The target is a RelE/ParE family toxin of a type II toxin-antitoxin system, from Trichonephila, or possibly one domain of it. Its binding site spans several strands and adjoining loops.

Target sequence: MYTIVYAKTARDIFSNLCGRQKDHLELTKEKLVEDPYRHSKPLKGKDHKGVRSARFGRHRILLRVDQEMSQVTIVGGDDRGRVYLH

Starting binder, a nanobody (VHH): QVKLEESGGGLVQAGRSLRLSCAASEHLSGFTALGWFRQAPGKERESVAVIQVIDDSTSYADSVKGRFTISRDNAKKTLYLQMNSLKPEDTAVYYCAASRAGYIIEKSWGQGTQVTVSS

Folding the sequences together gives this model.
């Protein structure tokens, strides 16, 4: 069981979601709490070591897993295929 | 850099209790997780207990559940590990750790305190 936290630079990345998009985000977070490795995939790219991606609709959550501390850190996300890491 | 300093270790008979303390140089609320880890001779370091700063939820290694309790005192900037019903198998160097979750996960470690449990 993992605890989800947001990186400081990623705190507001999904603040403009509403309705069904927000519901999909929360459902995806519940899956990540249960098993982040099962419900995410390694992010491709040479500069993204240790970053994983989970989809909800056309959006993605970018995350890191700290198994020792039982934490999932949301580090970024995208809309329509753009990836923003901060 | 955050400084973490463990204390409270020592030699103790099996069945007895010890309380470890970890003094931090910063407010504990600035971290995302705090934990106790241990390393016995010839073994890899293992997680013993973790507390999540956001909601104070706790997790424990199966070998210590029901015997050990992690807690913190924000005013004193101190993390604790109460260790009851100690067993020889609990003998290890115990480390305090604190993590900050950013784009990179930053973990800081104390120097460790020895706990030796004799039968």
């Amino acid at each position: 069981m993992y605890t989800i936290v947001y990186a400081k630079t990623a705190r507001d990345i999904f603040s403009n979601l509403c309705g069904r998009q927000k519901d999909h985000l929360e459902l995806t977070k519940e899956k990540l709490v249960e098993d982040p490795y099962r419900h995410s995939k390694p992010l491709k790219g040479k500069d993204h070591k240790g970053v994983r991606s989970a989809r909800f609709g056309r959006h993605r959550i970018l995350l890191r897993v700290d198994q020792e501390m039982s934490q999932v850190t949301i580090v970024g996300g995208d809309d329509r295929g753009r990836v923003y890491l901060h | 850099q955050v400084k973490l300093e463990e204390s409270g270790g020592g030699l103790v008979q099996a069945g007895r209790s010890l309380r470890l303390s970890c003094a931090a140089s910063e407010h504990l609320s600035g971290f995302t997780a705090l934990g106790w880890f241990r390393q016995a001779p010839g073994k890899e370091r293992e997680s013993v207990a973790v507390i999540q700063v956001i909601d104070d939820s706790t997790s424990y290694a199966d070998s210590v559940k029901g015997r050990f309790t992690i807690s913190r005192d924000n005013a004193k900037k101190t993390l604790y590990l109460q260790m009851n019903s100690l067993k020889p198998e609990d003998t290890a160097v115990y480390y305090c750790a604190a993590s900050r979750a950013g784009y990179i996960i930053e973990k800081s470690w104390g120097q460790g305190t020895q706990v030796t449990v004799s039968s």

All structures and changes in binding here are computed, not measured. Numbering runs sequentially along each chain rather than by an antibody scheme. Each step makes replacements in the template, the best binder so far, and is judged against it.

## Step 1

Q: Binder Val50 (CDR2) rests on target Met69. Tyr103 (CDR3) lies against target Val75 and Leu85, its backbone hydrogen-bonding to Arg64. What happens to binding with V50S+Y103V?

A: Predicted binding gets weaker. No reliable pose emerges; both smaller side chains may give up useful hydrophobic contact.

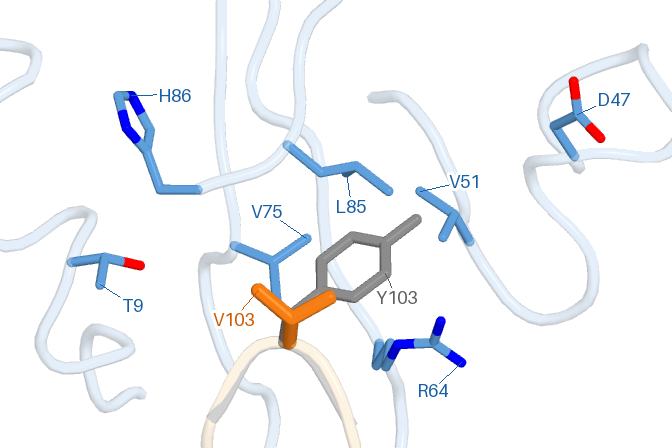
Y103V near target Arg64, Val75 and Leu85, with the old side chain gray, the new orange and the target blue. These views use one predicted model apiece and draw its polar contacts as dashes; the discussion ignores those that don't recur across predictions.

## Step 2

Q: In CDR3, Ala101 meets target Thr73, and Gly102 grazes target Ala7, Thr73 and Val75. Does A101I+G102L favour or disfavour binding?

A: It strongly disfavours predicted binding, leaving the pose uncertain. Two bulky hydrophobes may crowd the loop.

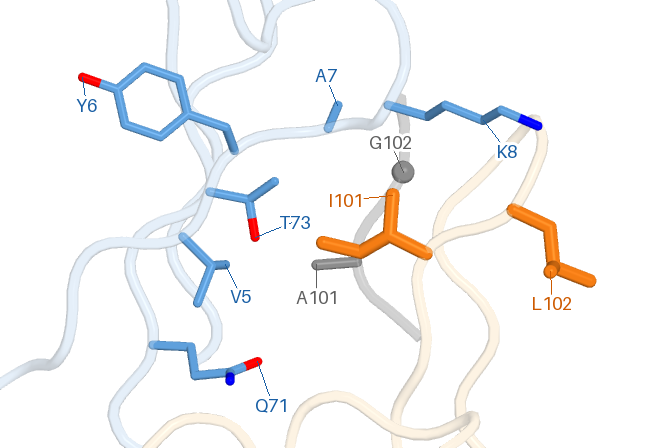
A101I+G102L near target Val5, Ala7 and Thr73.

## Step 3

Q: Binder Leu34 (CDR1) and Ala97 (CDR3) only brush target Met69. Would L34I+A97G hurt binding?

A: No, no real effect is predicted, and the template stays. Binder Ser47 and Tyr103 gain contacts with target Glu68 and His86 respectively, while Val50 slips off Met69. The edited positions seem peripheral.

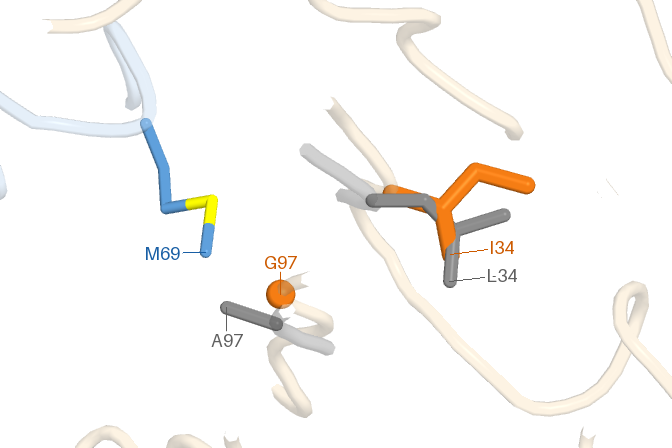
L34I+A97G beside target Met69.

## Step 4

Q: CDR3's Ser99 and Lys107 both touch target Met69, and Lys107 forms salt bridges with target Asp66 and Glu68. Say we engineer in S99M+K107L: gain, loss or no change?

A: A large predicted loss, with no dependable pose. Neither new side chain offers those acids a polar partner, which may explain it.

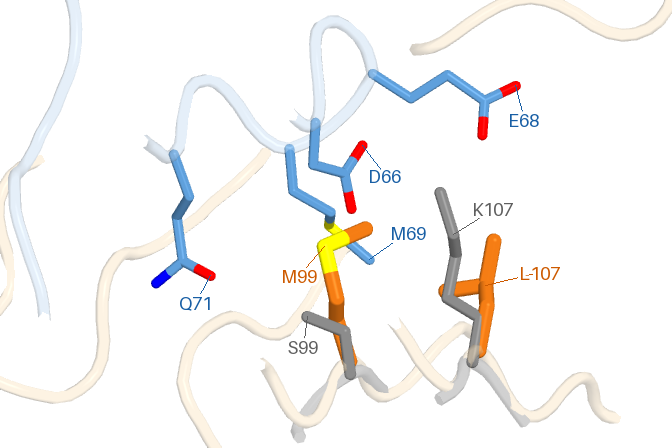
S99M+K107L overlaid on the template's pose, near target Asp66, Glu68 and Met69.

## Step 5

Q: Binder Val50 and Ser99 both sit against target Met69. Does V50Y+S99V weaken the interaction?

A: Yes, predicted binding weakens sharply, and the binder cannot be placed reliably. The ring may crowd Met69, while valine removes a hydroxyl near polar target residues.

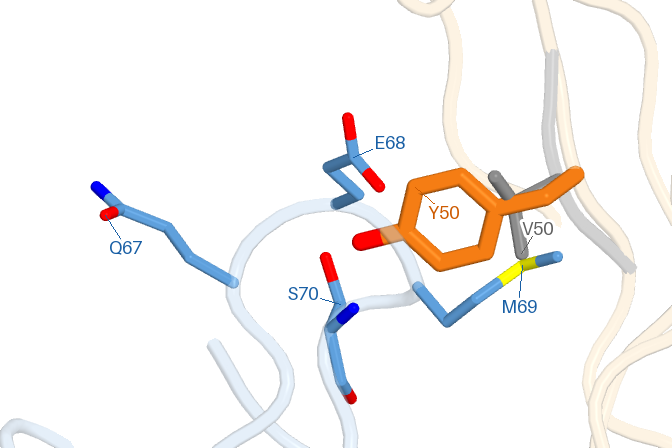
V50Y overlaid on the template's pose, near target Glu68 and Met69.

## Step 6

Q: In CDR3, Ala98 skims target Met69 and Ser99 presses on it. If we introduce A98M+S99I, should the binder improve?

A: No, expect a steep decline. The pose is unresolved. A nonpolar residue at 99 again accompanies a loss, making it the likelier cause.

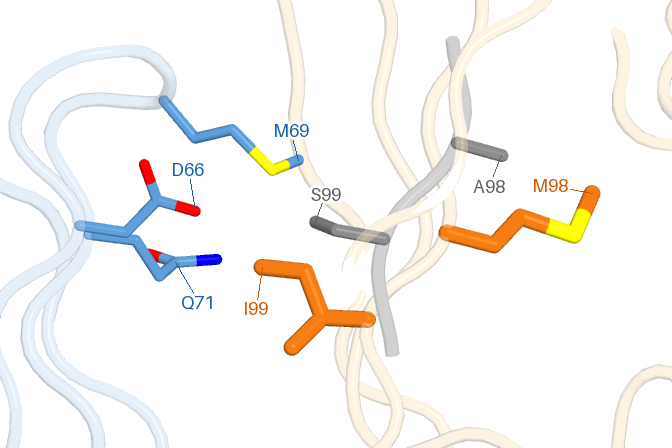
A98M+S99I near target Asp66, Met69 and Gln71.

## Step 7

Q: Binder Gly102 grazes target Ala7, Thr73 and Val75, while Tyr103 contacts target Arg64, Val75 and Leu85. What happens with G102D+Y103T?

A: Predicted binding improves, and this becomes the template. Thr103 keeps the backbone bond to Arg64, and Asp102 makes little contact. Binder Thr32 gains target Val5, Ser99 trades Met69 for a hydrogen bond to target Gln71, and Ala101 leaves Thr73. The loop may simply settle better.

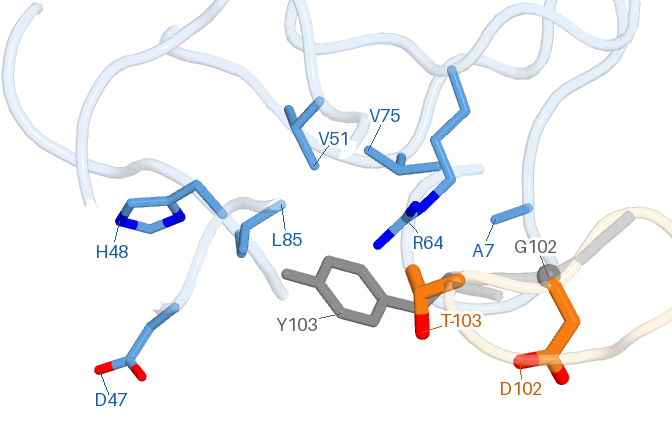
G102D+Y103T near target Ala7, Arg64 and Val75.

## Step 8

Q: In CDR2, Val50 rests on target Met69 and Ile54 brushes target Thr3. Does V50L+I54Y favour or disfavour binding?

A: It disfavours predicted binding. Leu50 still meets Met69, but Tyr54 finds no lasting partner. Binder Thr32 loses target Val5, and Thr32 and Ser99 each lose a bond to target Gln71. Added bulk may nudge the binder aside.

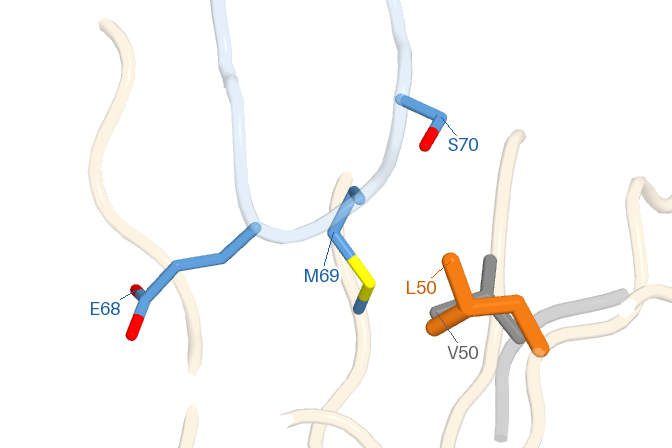
V50L near target Glu68, Met69 and Ser70.

## Step 9

Q: Binder Gly35 (CDR1) lightly touches target Met69, and Ser99 hydrogen-bonds to target Gln71. Would G35M+S99M hurt binding?

A: Yes, it is predicted to hurt badly, and no trustworthy pose remains. Met99 cannot replace the hydroxyl, and Met35 may fill space that target Met69 needs.

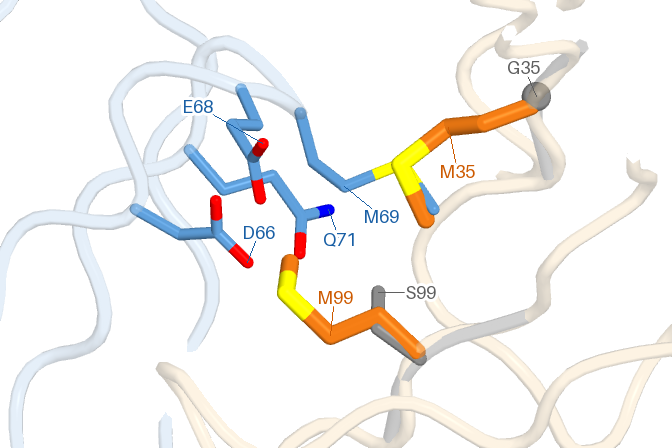
G35M+S99M overlaid on the template's pose, near target Met69 and Gln71.

## Step 10

Q: Binder Ser57 (CDR2) has no stable target contact, and Ala98 skims target Met69. Say we make S57A+A98Y: gain, loss or no change?

A: No real change is predicted, so the template stays. Contacts are unchanged, suggesting that side chain 98 points away from the interface.

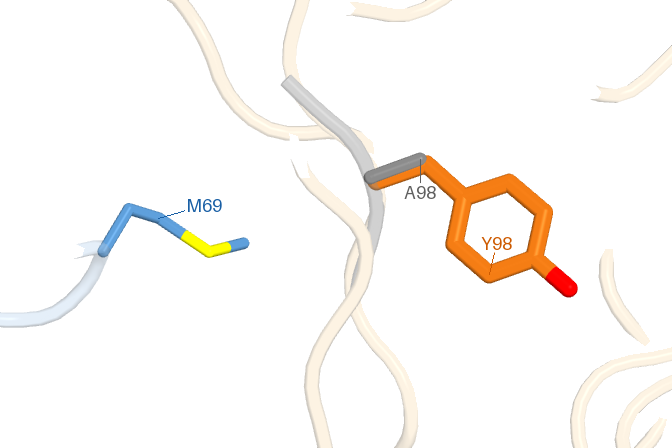
A98Y beside target Met69.

## Step 11

Q: In CDR1, Thr32 touches target Val5 and hydrogen-bonds to Gln71 through backbone and side chain. Gly35 grazes target Met69. Does T32S+G35Y weaken the interaction?

A: Yes, greatly, in the prediction, and the pose is unclear. Serine retains a hydroxyl, so crowding by Tyr35 seems the likelier cause.

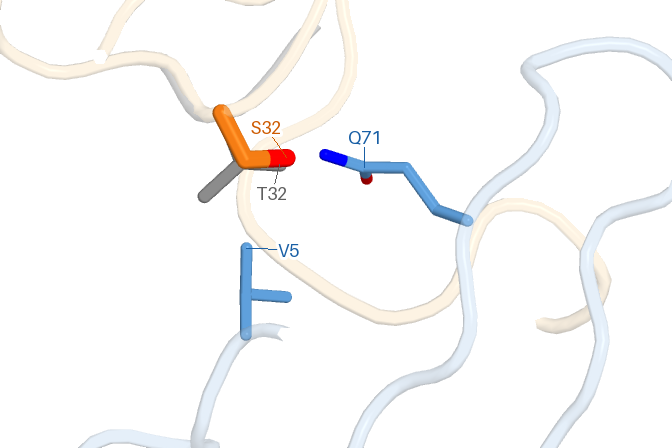
T32S overlaid on the template's pose, near target Val5 and Gln71.

## Step 12

Q: Binder Ala101 now rests on target Val5, and Thr103's backbone bonds to target Arg64. Should A101L+T103F improve the binder?

A: No, expect a decline. Leu101 only brushes target Val5, Tyr6 and Arg11, Phe103 loses steady contact, and binder Ser99 releases target Gln71. Leucine may push the loop away.

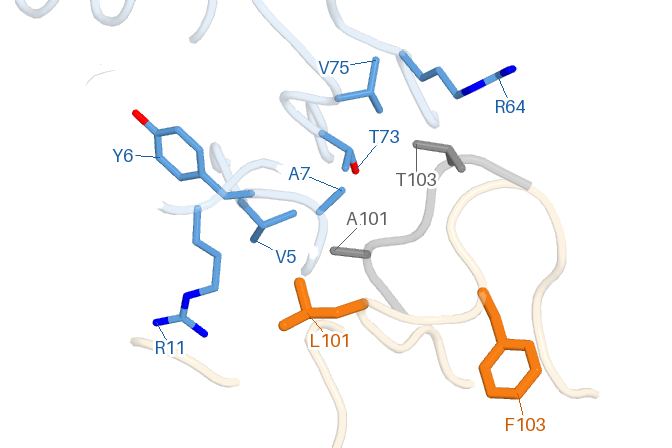
A101L+T103F near target Val5, Arg11 and Arg64.

## Step 13

Q: Binder Gly35 grazes target Met69, and Asp102 grazes target Ala7 and Thr73. What happens with G35F+D102R?

A: Predicted binding gets much weaker, without a credible pose. Bulk at 35 is again suspect, though the charge reversal at 102 may contribute.

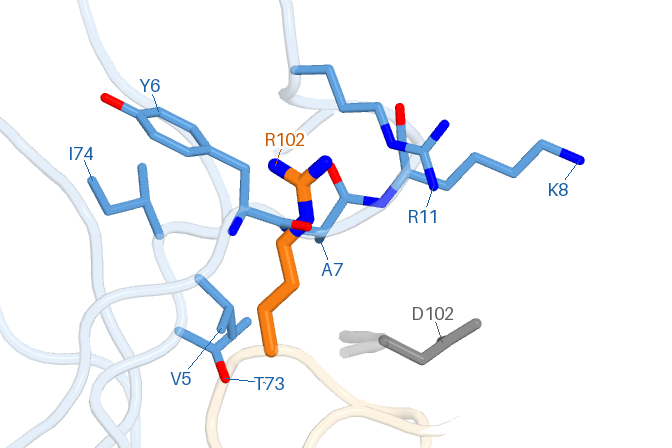
D102R overlaid on the template's pose, near target Ala7, Lys8 and Arg11.

## Step 14

Q: Binder Thr32 contacts target Val5 and Gln71. Lys107 pairs with target Asp66 and Glu68 and touches Met69. Does T32S+K107Y favour or disfavour binding?

A: It favours predicted binding and becomes the template. Ser32 loses Val5 but keeps both Gln71 bonds. Tyr107 hydrogen-bonds to Asp66 and lies against it and Met69. Binder Ser47 now contacts Glu68, while Arg45 loses its salt bridge there and Ser99 its Gln71 bond. A ring with a hydroxyl plausibly suits this mixed acidic and hydrophobic patch.

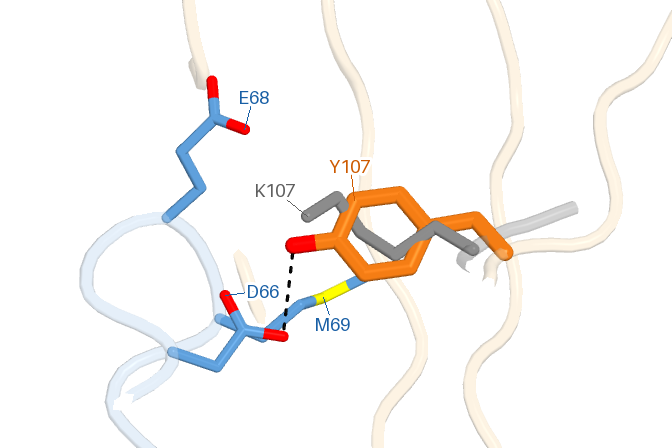
K107Y near target Asp66, Glu68 and Met69.

## Step 15

Q: Binder Ser99 now only skims target Met69 and Gln71, while Thr103 bonds to target Arg64 and touches Val75. Would S99R+T103Y hurt binding?

A: No, it should actually help, and it becomes the template. Arg99 forms a salt bridge with target Asp66, lies along Met69 and hydrogen-bonds to Thr73. Tyr103 keeps its predecessor's contacts and adds target His86, and binder Ala101 gains a backbone-to-backbone bond with target Lys8. Position 99 apparently accepts a long side chain with a charged tip, though either replacement could drive the gain.

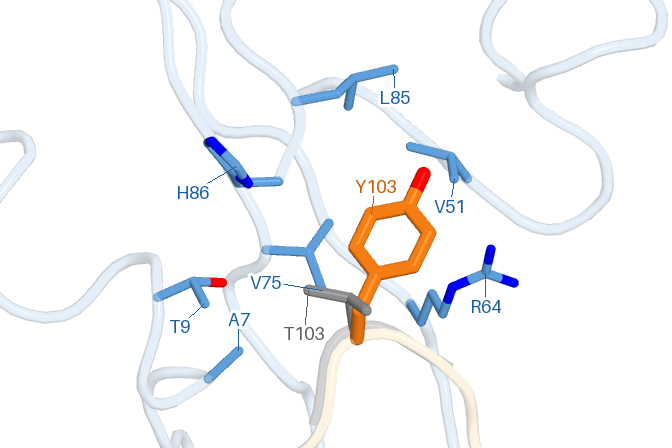
T103Y near target Arg64, Val75 and His86.

## Step 16

Q: In CDR3, Ile104 brushes target Arg64, and Ile105 presses on Arg64 and Asp66. Say we make I104K+I105V: gain, loss or no change?

A: A large predicted loss. The pose shifts, neither new residue holds a contact, and binder Ser47 leaves target Glu68. Lysine may be repelled by Arg64, and valine may be too short.

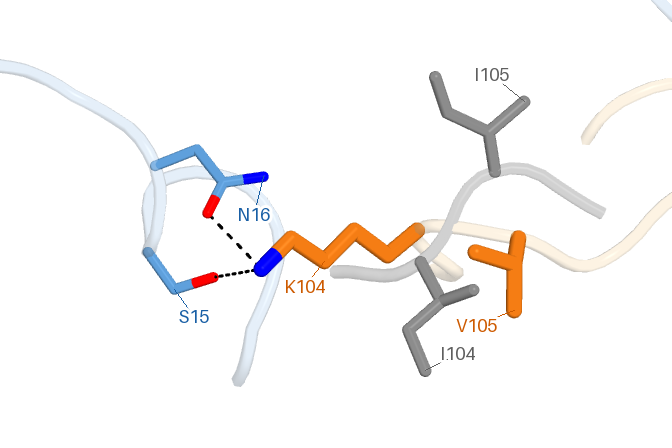
I104K+I105V near target Ser15 and Asn16, with the template overlaid on the variant's pose.

## Step 17

Q: Binder Ser32 makes two hydrogen bonds to target Gln71, and Ile104 brushes target Arg64. Does S32K+I104L weaken the interaction?

A: Yes, predicted binding falls steeply, with no convincing pose. Lysine is probably too long to reproduce serine's bonding, though Leu104 may also matter.

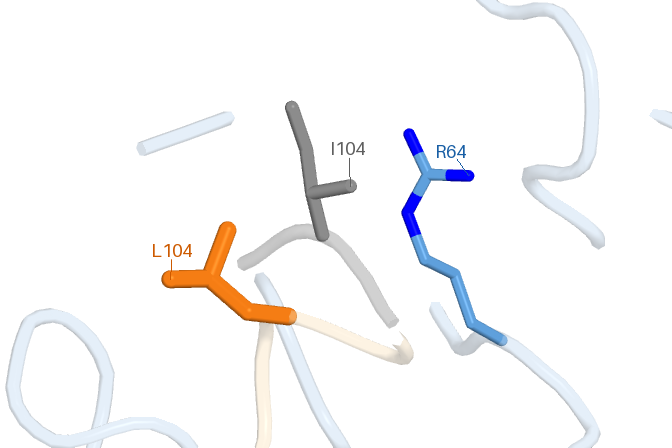
I104L overlaid on the template's pose, beside target Arg64.

## What this target wants

The best design comes from step 15. It carries T32S, S99R, G102D and K107Y, with Tyr103 restored. Its modelled interface is confident, and its predicted binding far exceeds the starting design's.

Final sequence: QVKLEESGGGLVQAGRSLRLSCAASEHLSGFSALGWFRQAPGKERESVAVIQVIDDSTSYADSVKGRFTISRDNAKKTLYLQMNSLKPEDTAVYYCAARRADYIIEYSWGQGTQVTVSS

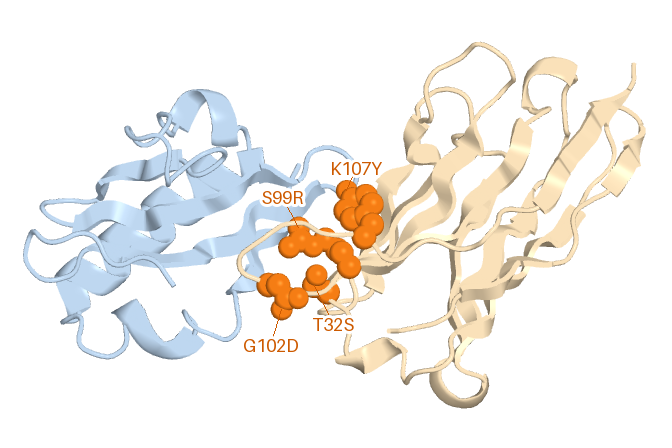
The final complex, with the target pale blue, the binder pale orange and side chains that differ from the start as orange spheres.

The predictions favour enclosing target Met69 with binder Ala33, Phe37, Val50, Arg99 and Tyr107. They also favour polar partners around it: Arg99 and Tyr107 for target Asp66, Ser47 for the Glu68 backbone, and Gln52 plus a small hydroxyl residue at 32 for Gln71.

Along CDR3, they favour a small Ala101 against target Val5 and Lys8, aspartate at 102, and Ile105 against target Arg64 and Asp66. Tyrosine or threonine at 103 can maintain the backbone bond to Arg64.

Replacements came in pairs, so individual blame is inferred. Still, the predictions argue against enlarging Gly35 or Ala101, placing nonpolar residues at 99 or lysine at 32, and replacing Val50 or Ile104.